# Antibody edits against an Acidilobus methyltransferase domain

The target is the methylated-DNA-[protein]-cysteine S-methyltransferase DNA binding domain-containing protein from Acidilobus.

Target sequence (residues written without a prefix): MTQRAVEEMVYEAVKRIPRGKVTTYGAIAKALGISPRAVARALSKNPRPIEVPCHRVVMSNGRLGGYSFGGPEAKRRLLESEGVRFDKSGRVLKEHIIRDLSIDKNL

Starting antibody Fv (heavy chain H: and light chain L:, each numbered sequentially): VH: QVQLVQSGAEVKKPGASVKVSCKASGYTDTLYSDHWVRQAPGQGLEWMGRIIVVIGYAKYAPRLQDRVTMTRDTSTSTVYMELSSLRSEDTAVYYCARSLGDDDLLYWGQGTTVTVSS VL: DVVMTQSPLSLPVTLGQPASISCKSSQSLVFTKGTNELHWFQQRPGQSPRRLIYKASNRSSGVPDRFSGSGSGTDFTLKISRVEAEDVGVYYCMQSTQIPYTFGQGTRLEIK

Every structure and outcome here is a computed prediction, and nothing has been measured in a lab.

## The light-chain loop beside target E8, Y11 and E12

L:T32, in CDR-L1, rests against the target's helical residues E8, Y11 and E12 and hydrogen-bonds to E12. Is there any predicted binding penalty from L:T32→N?

Result: Yes, a large one. The variant cannot be placed on the target with confidence. Asparagine can also form hydrogen bonds, so threonine's compact, branched shape may be what suits this helix.

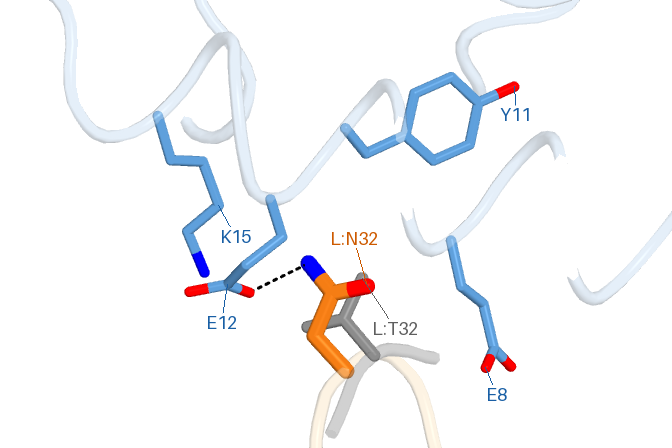
L:T32→N beside target E8, Y11 and E12, with the old side chain gray, the new one orange and target residues blue. Each close-up shows one of several predicted models, with close polar atoms joined by dashes; the discussion ignores those that don't recur across predictions.

H:V54 lies against target L78, H:G101 grazes I50 and E51, and L:T32 meets E8, Y11 and E12. Would you estimate that H:V54→N, H:G101→L and L:T32→K together improve, impair or maintain binding?

Result: They likely impair it severely, and no reliable complex emerges. A long lysine may fit poorly in threonine's place, but the variant also makes a hydrophobic contact polar and adds bulk at a glycine, so no single edit can be blamed.

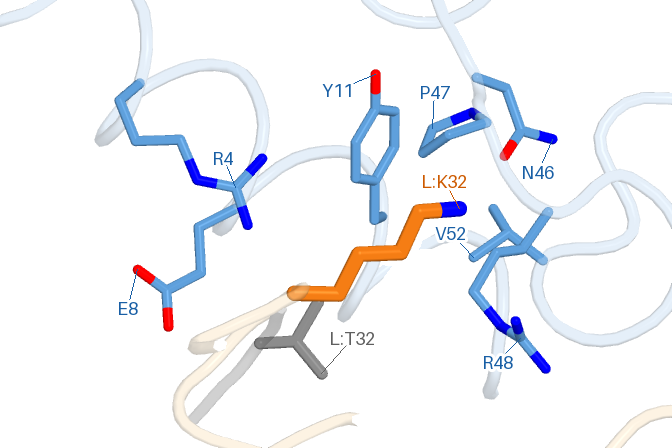
L:T32→K, laid onto the parent's pose, with target residues including R4, E8 and Y11.

The neighboring L:K33 only brushes target E8 and E12. Does L:K33→A strengthen or weaken the modelled complex?

Result: It weakens it greatly, leaving the binding position uncertain. Such light contacts hardly explain the size of the effect, although a positive charge near two glutamates could help without close packing.

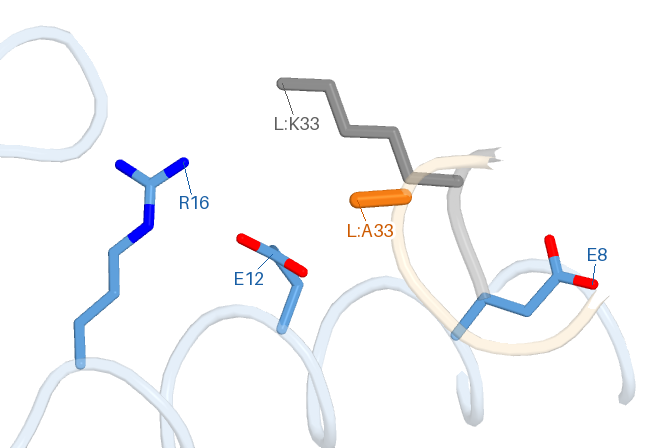
L:K33→A near target E8, E12 and R16.

## Hydrophobic contacts around target L78 and P47

H:I55, in CDR-H2, sits against A74 and L78 on another helical stretch of the target. Is H:I55→V expected to enhance or reduce affinity?

Result: It is expected to reduce it sharply. There is no dependable structure to inspect, and the parent's contacts do not explain why losing a single carbon costs so much.

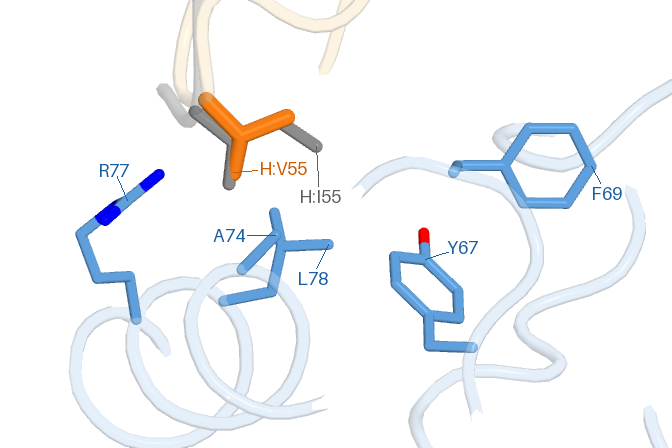
H:I55→V with target F69, A74, R77 and L78.

L:F31 nestles among target Y11, P47, R48, E51 and V52, and its backbone hydrogen-bonds to R4. Does L:F31→L carry a predicted binding penalty?

Result: Yes, a heavy one, with no trustworthy placement of the antibody. Leucine is still hydrophobic, which suggests that this spot between a target helix and loop depends on the shape of the flat phenyl ring.

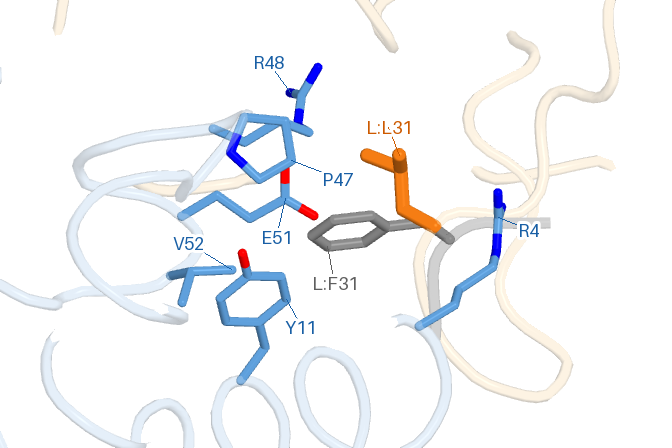
L:F31→L among target Y11, P47, R48, E51 and V52.

L:T97, in CDR-L3, makes only glancing contact with target P47. Is L:T97→L likely to improve, impair or maintain binding?

Result: It likely improves it, and this variant becomes the parent sequence. Leucine also only grazes P47, so the contacts do not explain the gain. A nonpolar side chain may simply be a better neighbor for the proline ring.

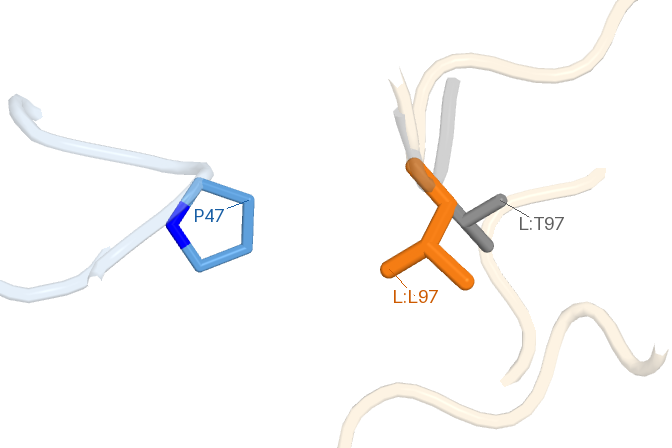
L:T97→L next to target P47.

In the new parent sequence, L:F31 still lies against target Y11, P47, R48, E51 and V52. Does L:F31→N strengthen or weaken the predicted complex?

Result: It weakens it greatly, and the prediction settles on no convincing arrangement. A small polar amide probably cannot cover the surface that the ring covers.

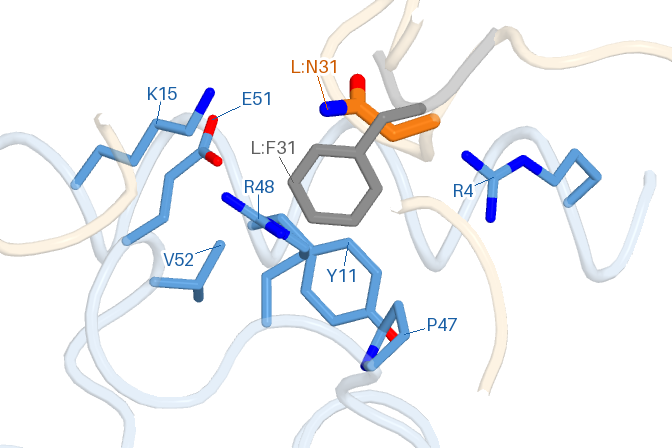
L:F31→N, laid onto the parent's pose, with target Y11, P47, R48 and V52.

## Both chains around the target's P47–V52 loop

H:L31 contacts target I50, L78 and E82, H:R50 just reaches P49, and L:F31 sits between Y11 and the loop. Are H:L31→H, H:R50→S and L:F31→Y together expected to enhance or reduce affinity?

Result: They are expected to reduce it greatly, and the geometry is too uncertain to read. Tyrosine's hydroxyl may crowd its site, or histidine may be too polar for I50 and L78. Neither possibility can be separated from the loss of the arginine.

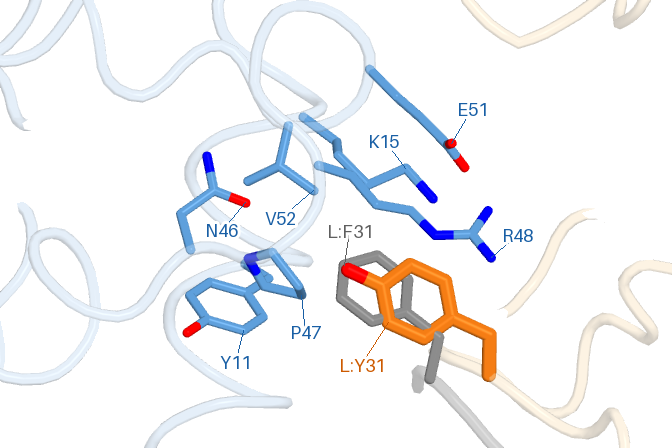
L:F31→Y with target Y11, P47, R48, E51 and V52.

H:I55 now touches target A74, R77 and L78, H:D102 lies against E51, and the backbone of L:S96 hydrogen-bonds to R48. Is any binding penalty predicted from H:I55→M, H:D102→W and L:S96→Y?

Result: Yes, a large one, and no credible complex is found. Two large aromatics replace small residues beside the same target loop, so crowding is plausible, though the methionine could also contribute.

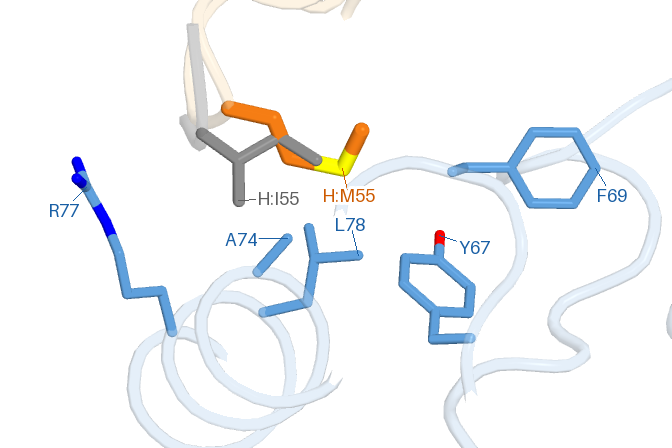
H:I55→M near target A74, R77 and L78.

H:L31 bridges target I50, L78 and E82, H:Y57 covers F69 and G70, and L:Y101 hydrogen-bonds to R48. Would you expect H:L31→F, H:Y57→F and L:Y101→R to improve, impair or maintain binding?

Result: They likely impair it badly, leaving the antibody's position unresolved. An arginine beside target R48 could be repelled, but the added bulk at H:31 and the missing hydroxyl at H:57 are also candidates.

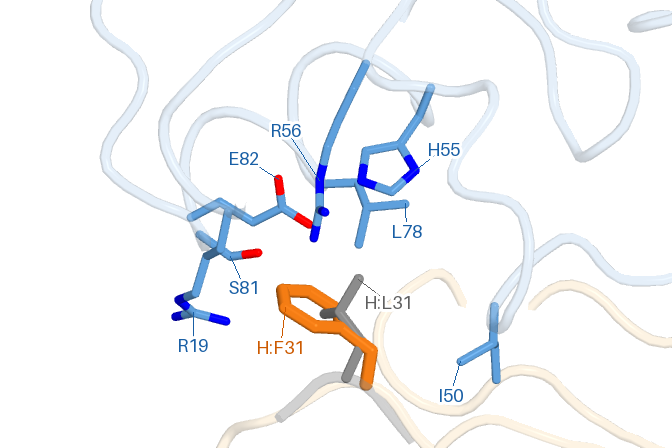
H:L31→F with target I50, L78, S81 and E82.

## CDR-H1 and CDR-H2 against target I50 and L78

H:V54 makes a hydrophobic contact with target L78. Does H:V54→Y strengthen or weaken the computed complex?

Result: It weakens it greatly. Tyrosine keeps the L78 contact and also reaches R77 and S81, so touching more of the target is no guarantee of a better design. The contacts leave the loss unexplained, though the ring may disturb how CDR-H2 seats on the helix.

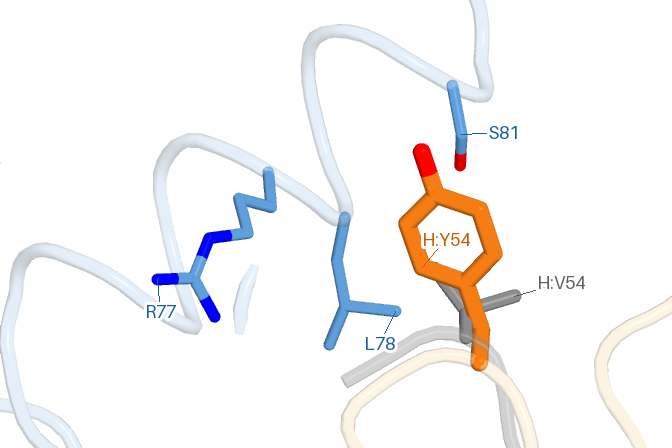
H:V54→Y against target R77, L78 and S81.

H:L31 meets target I50, L78 and E82, H:I52 rests on P49 and I50, and H:G101 skims I50 and E51. Should we expect H:L31→N, H:I52→W and H:G101→F to enhance or reduce affinity?

Result: A large reduction is expected. The tryptophan keeps P49 and I50 and the phenylalanine settles on I50, but the asparagine only brushes R19 and L78. Elsewhere, H:R50 comes close to the like-charged target R48, L:T32 leaves E8, and hydrogen bonds vanish between the H:D29 backbone and R19 and between L:Y101 and R48. Lost packing and added bulk may together shift the interface.

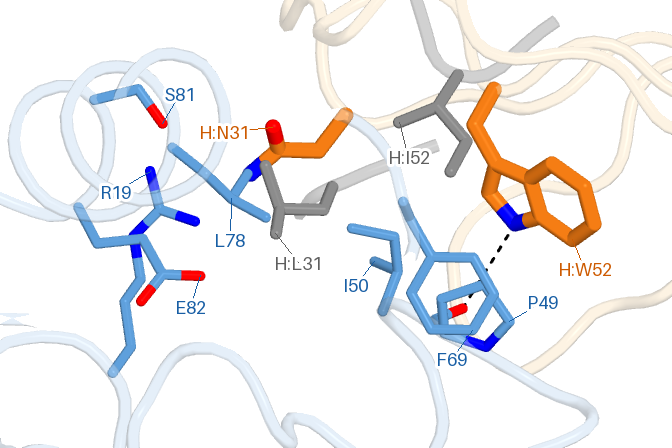
H:L31→N and H:I52→W with target R19, P49, I50, L78 and E82.

H:S33, in CDR-H1, has no consistent contact with the target. Is there any predicted binding penalty from H:S33→I?

Result: None; it is a predicted bonus, and the edit joins L:T97→L in the parent sequence. Isoleucine reaches target I50, while H:R50 closes onto P49 and H:I52 onto F69, although H:D29 loses its backbone hydrogen bond to R19. The likely benefit is hydrophobic cover for I50 where serine offers none.

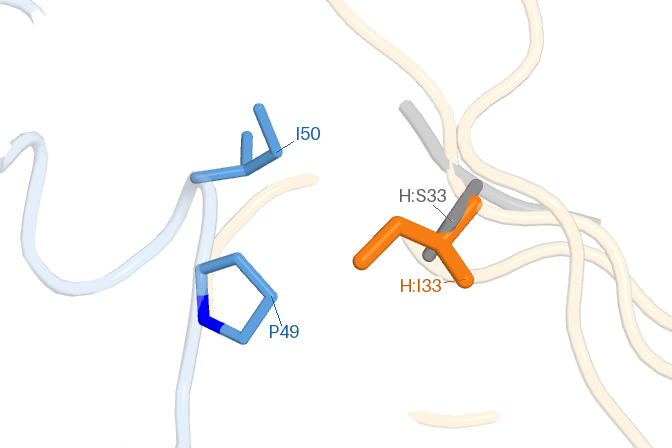
H:S33→I beside target P49 and I50.

## The charges around target R48 and E51

H:R50 now leans on target P49, H:G101 lightly touches R48 and E51, and H:D104 forms a salt bridge with R48. Are H:R50→L, H:G101→N and H:D104→W likely to improve, impair or maintain binding?

Result: They likely impair it greatly. Tryptophan lies against R48 and hydrogen-bonds to E51, but the salt bridge is gone. Leucine finds no lasting contact, asparagine only grazes E51, and H:V54 comes away from L78. The scattered losses may outweigh the new contacts.

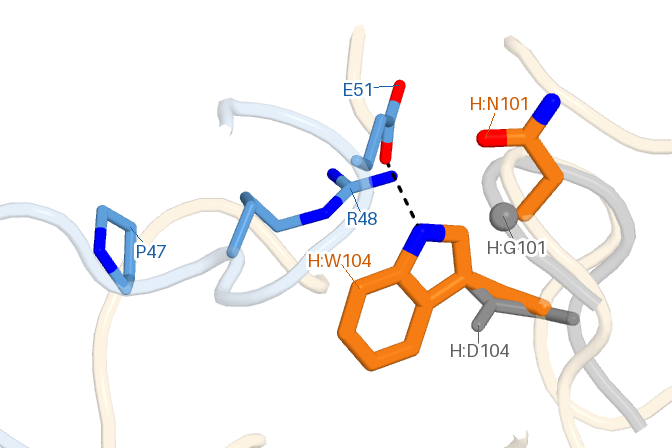
H:D104→W and H:G101→N near target P47, R48 and E51.

H:D102, in CDR-H3, rests against target E51, one acidic residue beside another. Does H:D102→S strengthen or weaken the modelled complex?

Result: It does neither to any clear degree, and the parent sequence stays. Serine keeps the E51 contact, and L:L97 settles onto P47. The charge at H:102 appears to matter little.

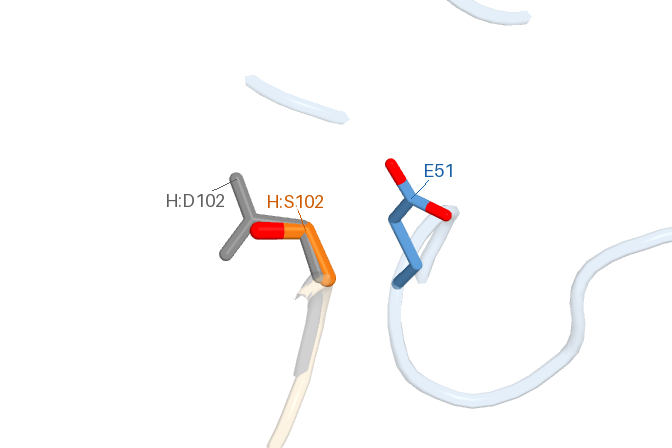
H:D102→S beside target E51.

H:D104 pairs its negative charge with target R48. Is H:D104→T expected to enhance or reduce affinity?

Result: It is expected to do neither, and the edit is not kept. Threonine scarcely reaches R48, while L:E37 gains packing against that arginine. H:I52 loses F69 and L:T32 loses Y11. This salt bridge seems dispensable, perhaps because L:E37 offers R48 another acidic partner.

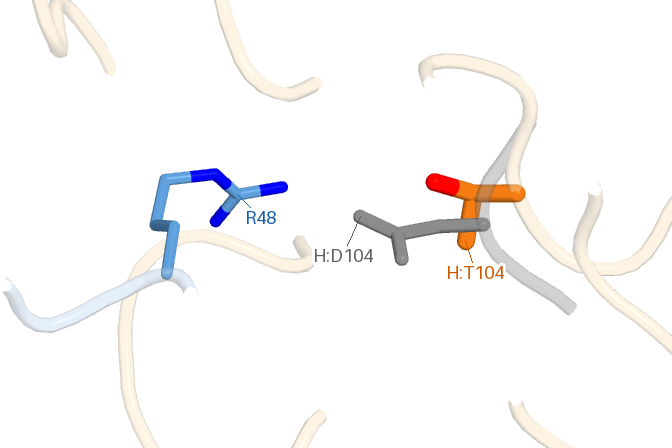
H:D104→T beside target R48.

H:I55 contacts target A74 and L78, H:D102 touches E51, and L:E37 forms a salt bridge with R48 while lying near the like-charged E51. Do H:I55→T, H:D102→S and L:E37→I bring any predicted binding penalty?

Result: None; they bring a predicted gain, and the variant becomes the parent sequence. Threonine keeps A74 and L78, serine keeps E51, and isoleucine lies against R48. L:L97 closes onto P47, while H:I52 loses I50 and F69 and L:T32 loses Y11.

Removing acidic groups near E51 may ease repulsion while H:D104 still pairs with R48. Since H:D102→S alone changes little, the gain probably needs at least one of the other edits. The contacts do not show why threonine is tolerated at H:55 here when valine fares so poorly in the starting design.

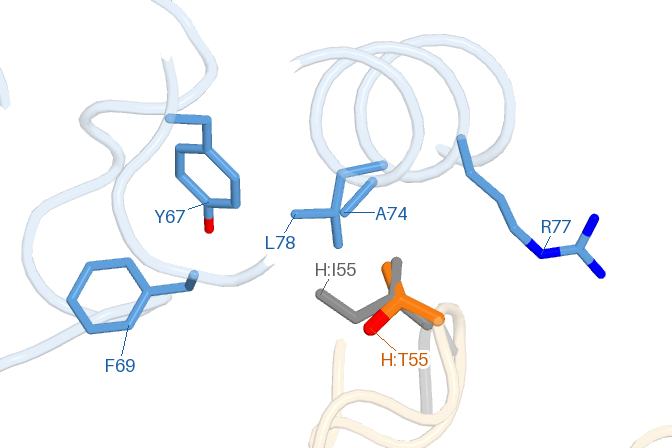
H:I55→T with target F69, A74, R77 and L78.

## The whole interface

This last variant is the best overall and is predicted to bind far better than the start. It carries H:S33→I, H:I55→T, H:D102→S, L:E37→I and L:T97→L, and its interface is modelled with confidence.

Final sequence: VH: QVQLVQSGAEVKKPGASVKVSCKASGYTDTLYIDHWVRQAPGQGLEWMGRIIVVTGYAKYAPRLQDRVTMTRDTSTSTVYMELSSLRSEDTAVYYCARSLGSDDLLYWGQGTTVTVSS VL: DVVMTQSPLSLPVTLGQPASISCKSSQSLVFTKGTNILHWFQQRPGQSPRRLIYKASNRSSGVPDRFSGSGSGTDFTLKISRVEAEDVGVYYCMQSLQIPYTFGQGTRLEIK

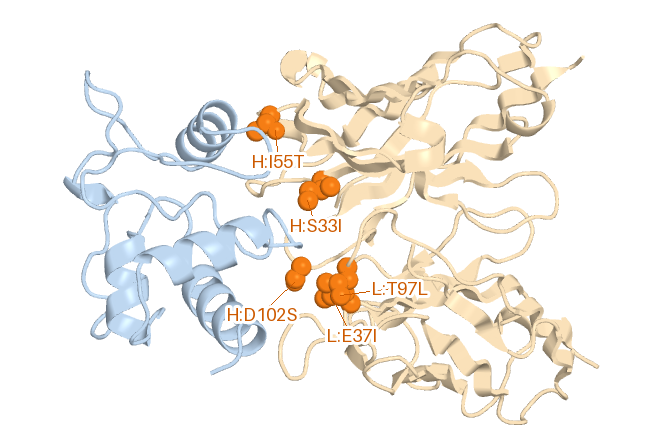
The whole final complex, with the target pale blue, the binder pale orange and side chains that differ from the start as orange spheres.

What does this target want from a binder? On the light chain, the predictions favor a phenyl ring at L:31 between target Y11 and the P47–V52 loop, a compact threonine at L:32, and lysine at L:33 near E8 and E12. Leucine is preferred to threonine at L:97, beside P47.

On the heavy chain, they favor medium-sized aliphatic side chains at H:31, H:33, H:52 and H:54 to cover target P49, I50 and L78, with H:R50 retained on P49 and H:Y57 on F69 and G70. H:55 is sensitive, and threonine there is supported only alongside its companion edits.

Around target R48, the favored design combines hydrogen bonds from L:S96, nonpolar packing from L:I37 and a salt bridge from H:D104, with a small residue at H:102 beside E51. Losing that salt bridge is shown to be tolerable only while L:E37 is present.

The predictions argue against replacing L:F31, L:T32 or L:K33, and against assuming that a conservative edit such as H:I55→V is safe. They also discourage extra aromatic bulk: every variant that introduces a new ring fares far worse, although only H:V54→Y tests this alone.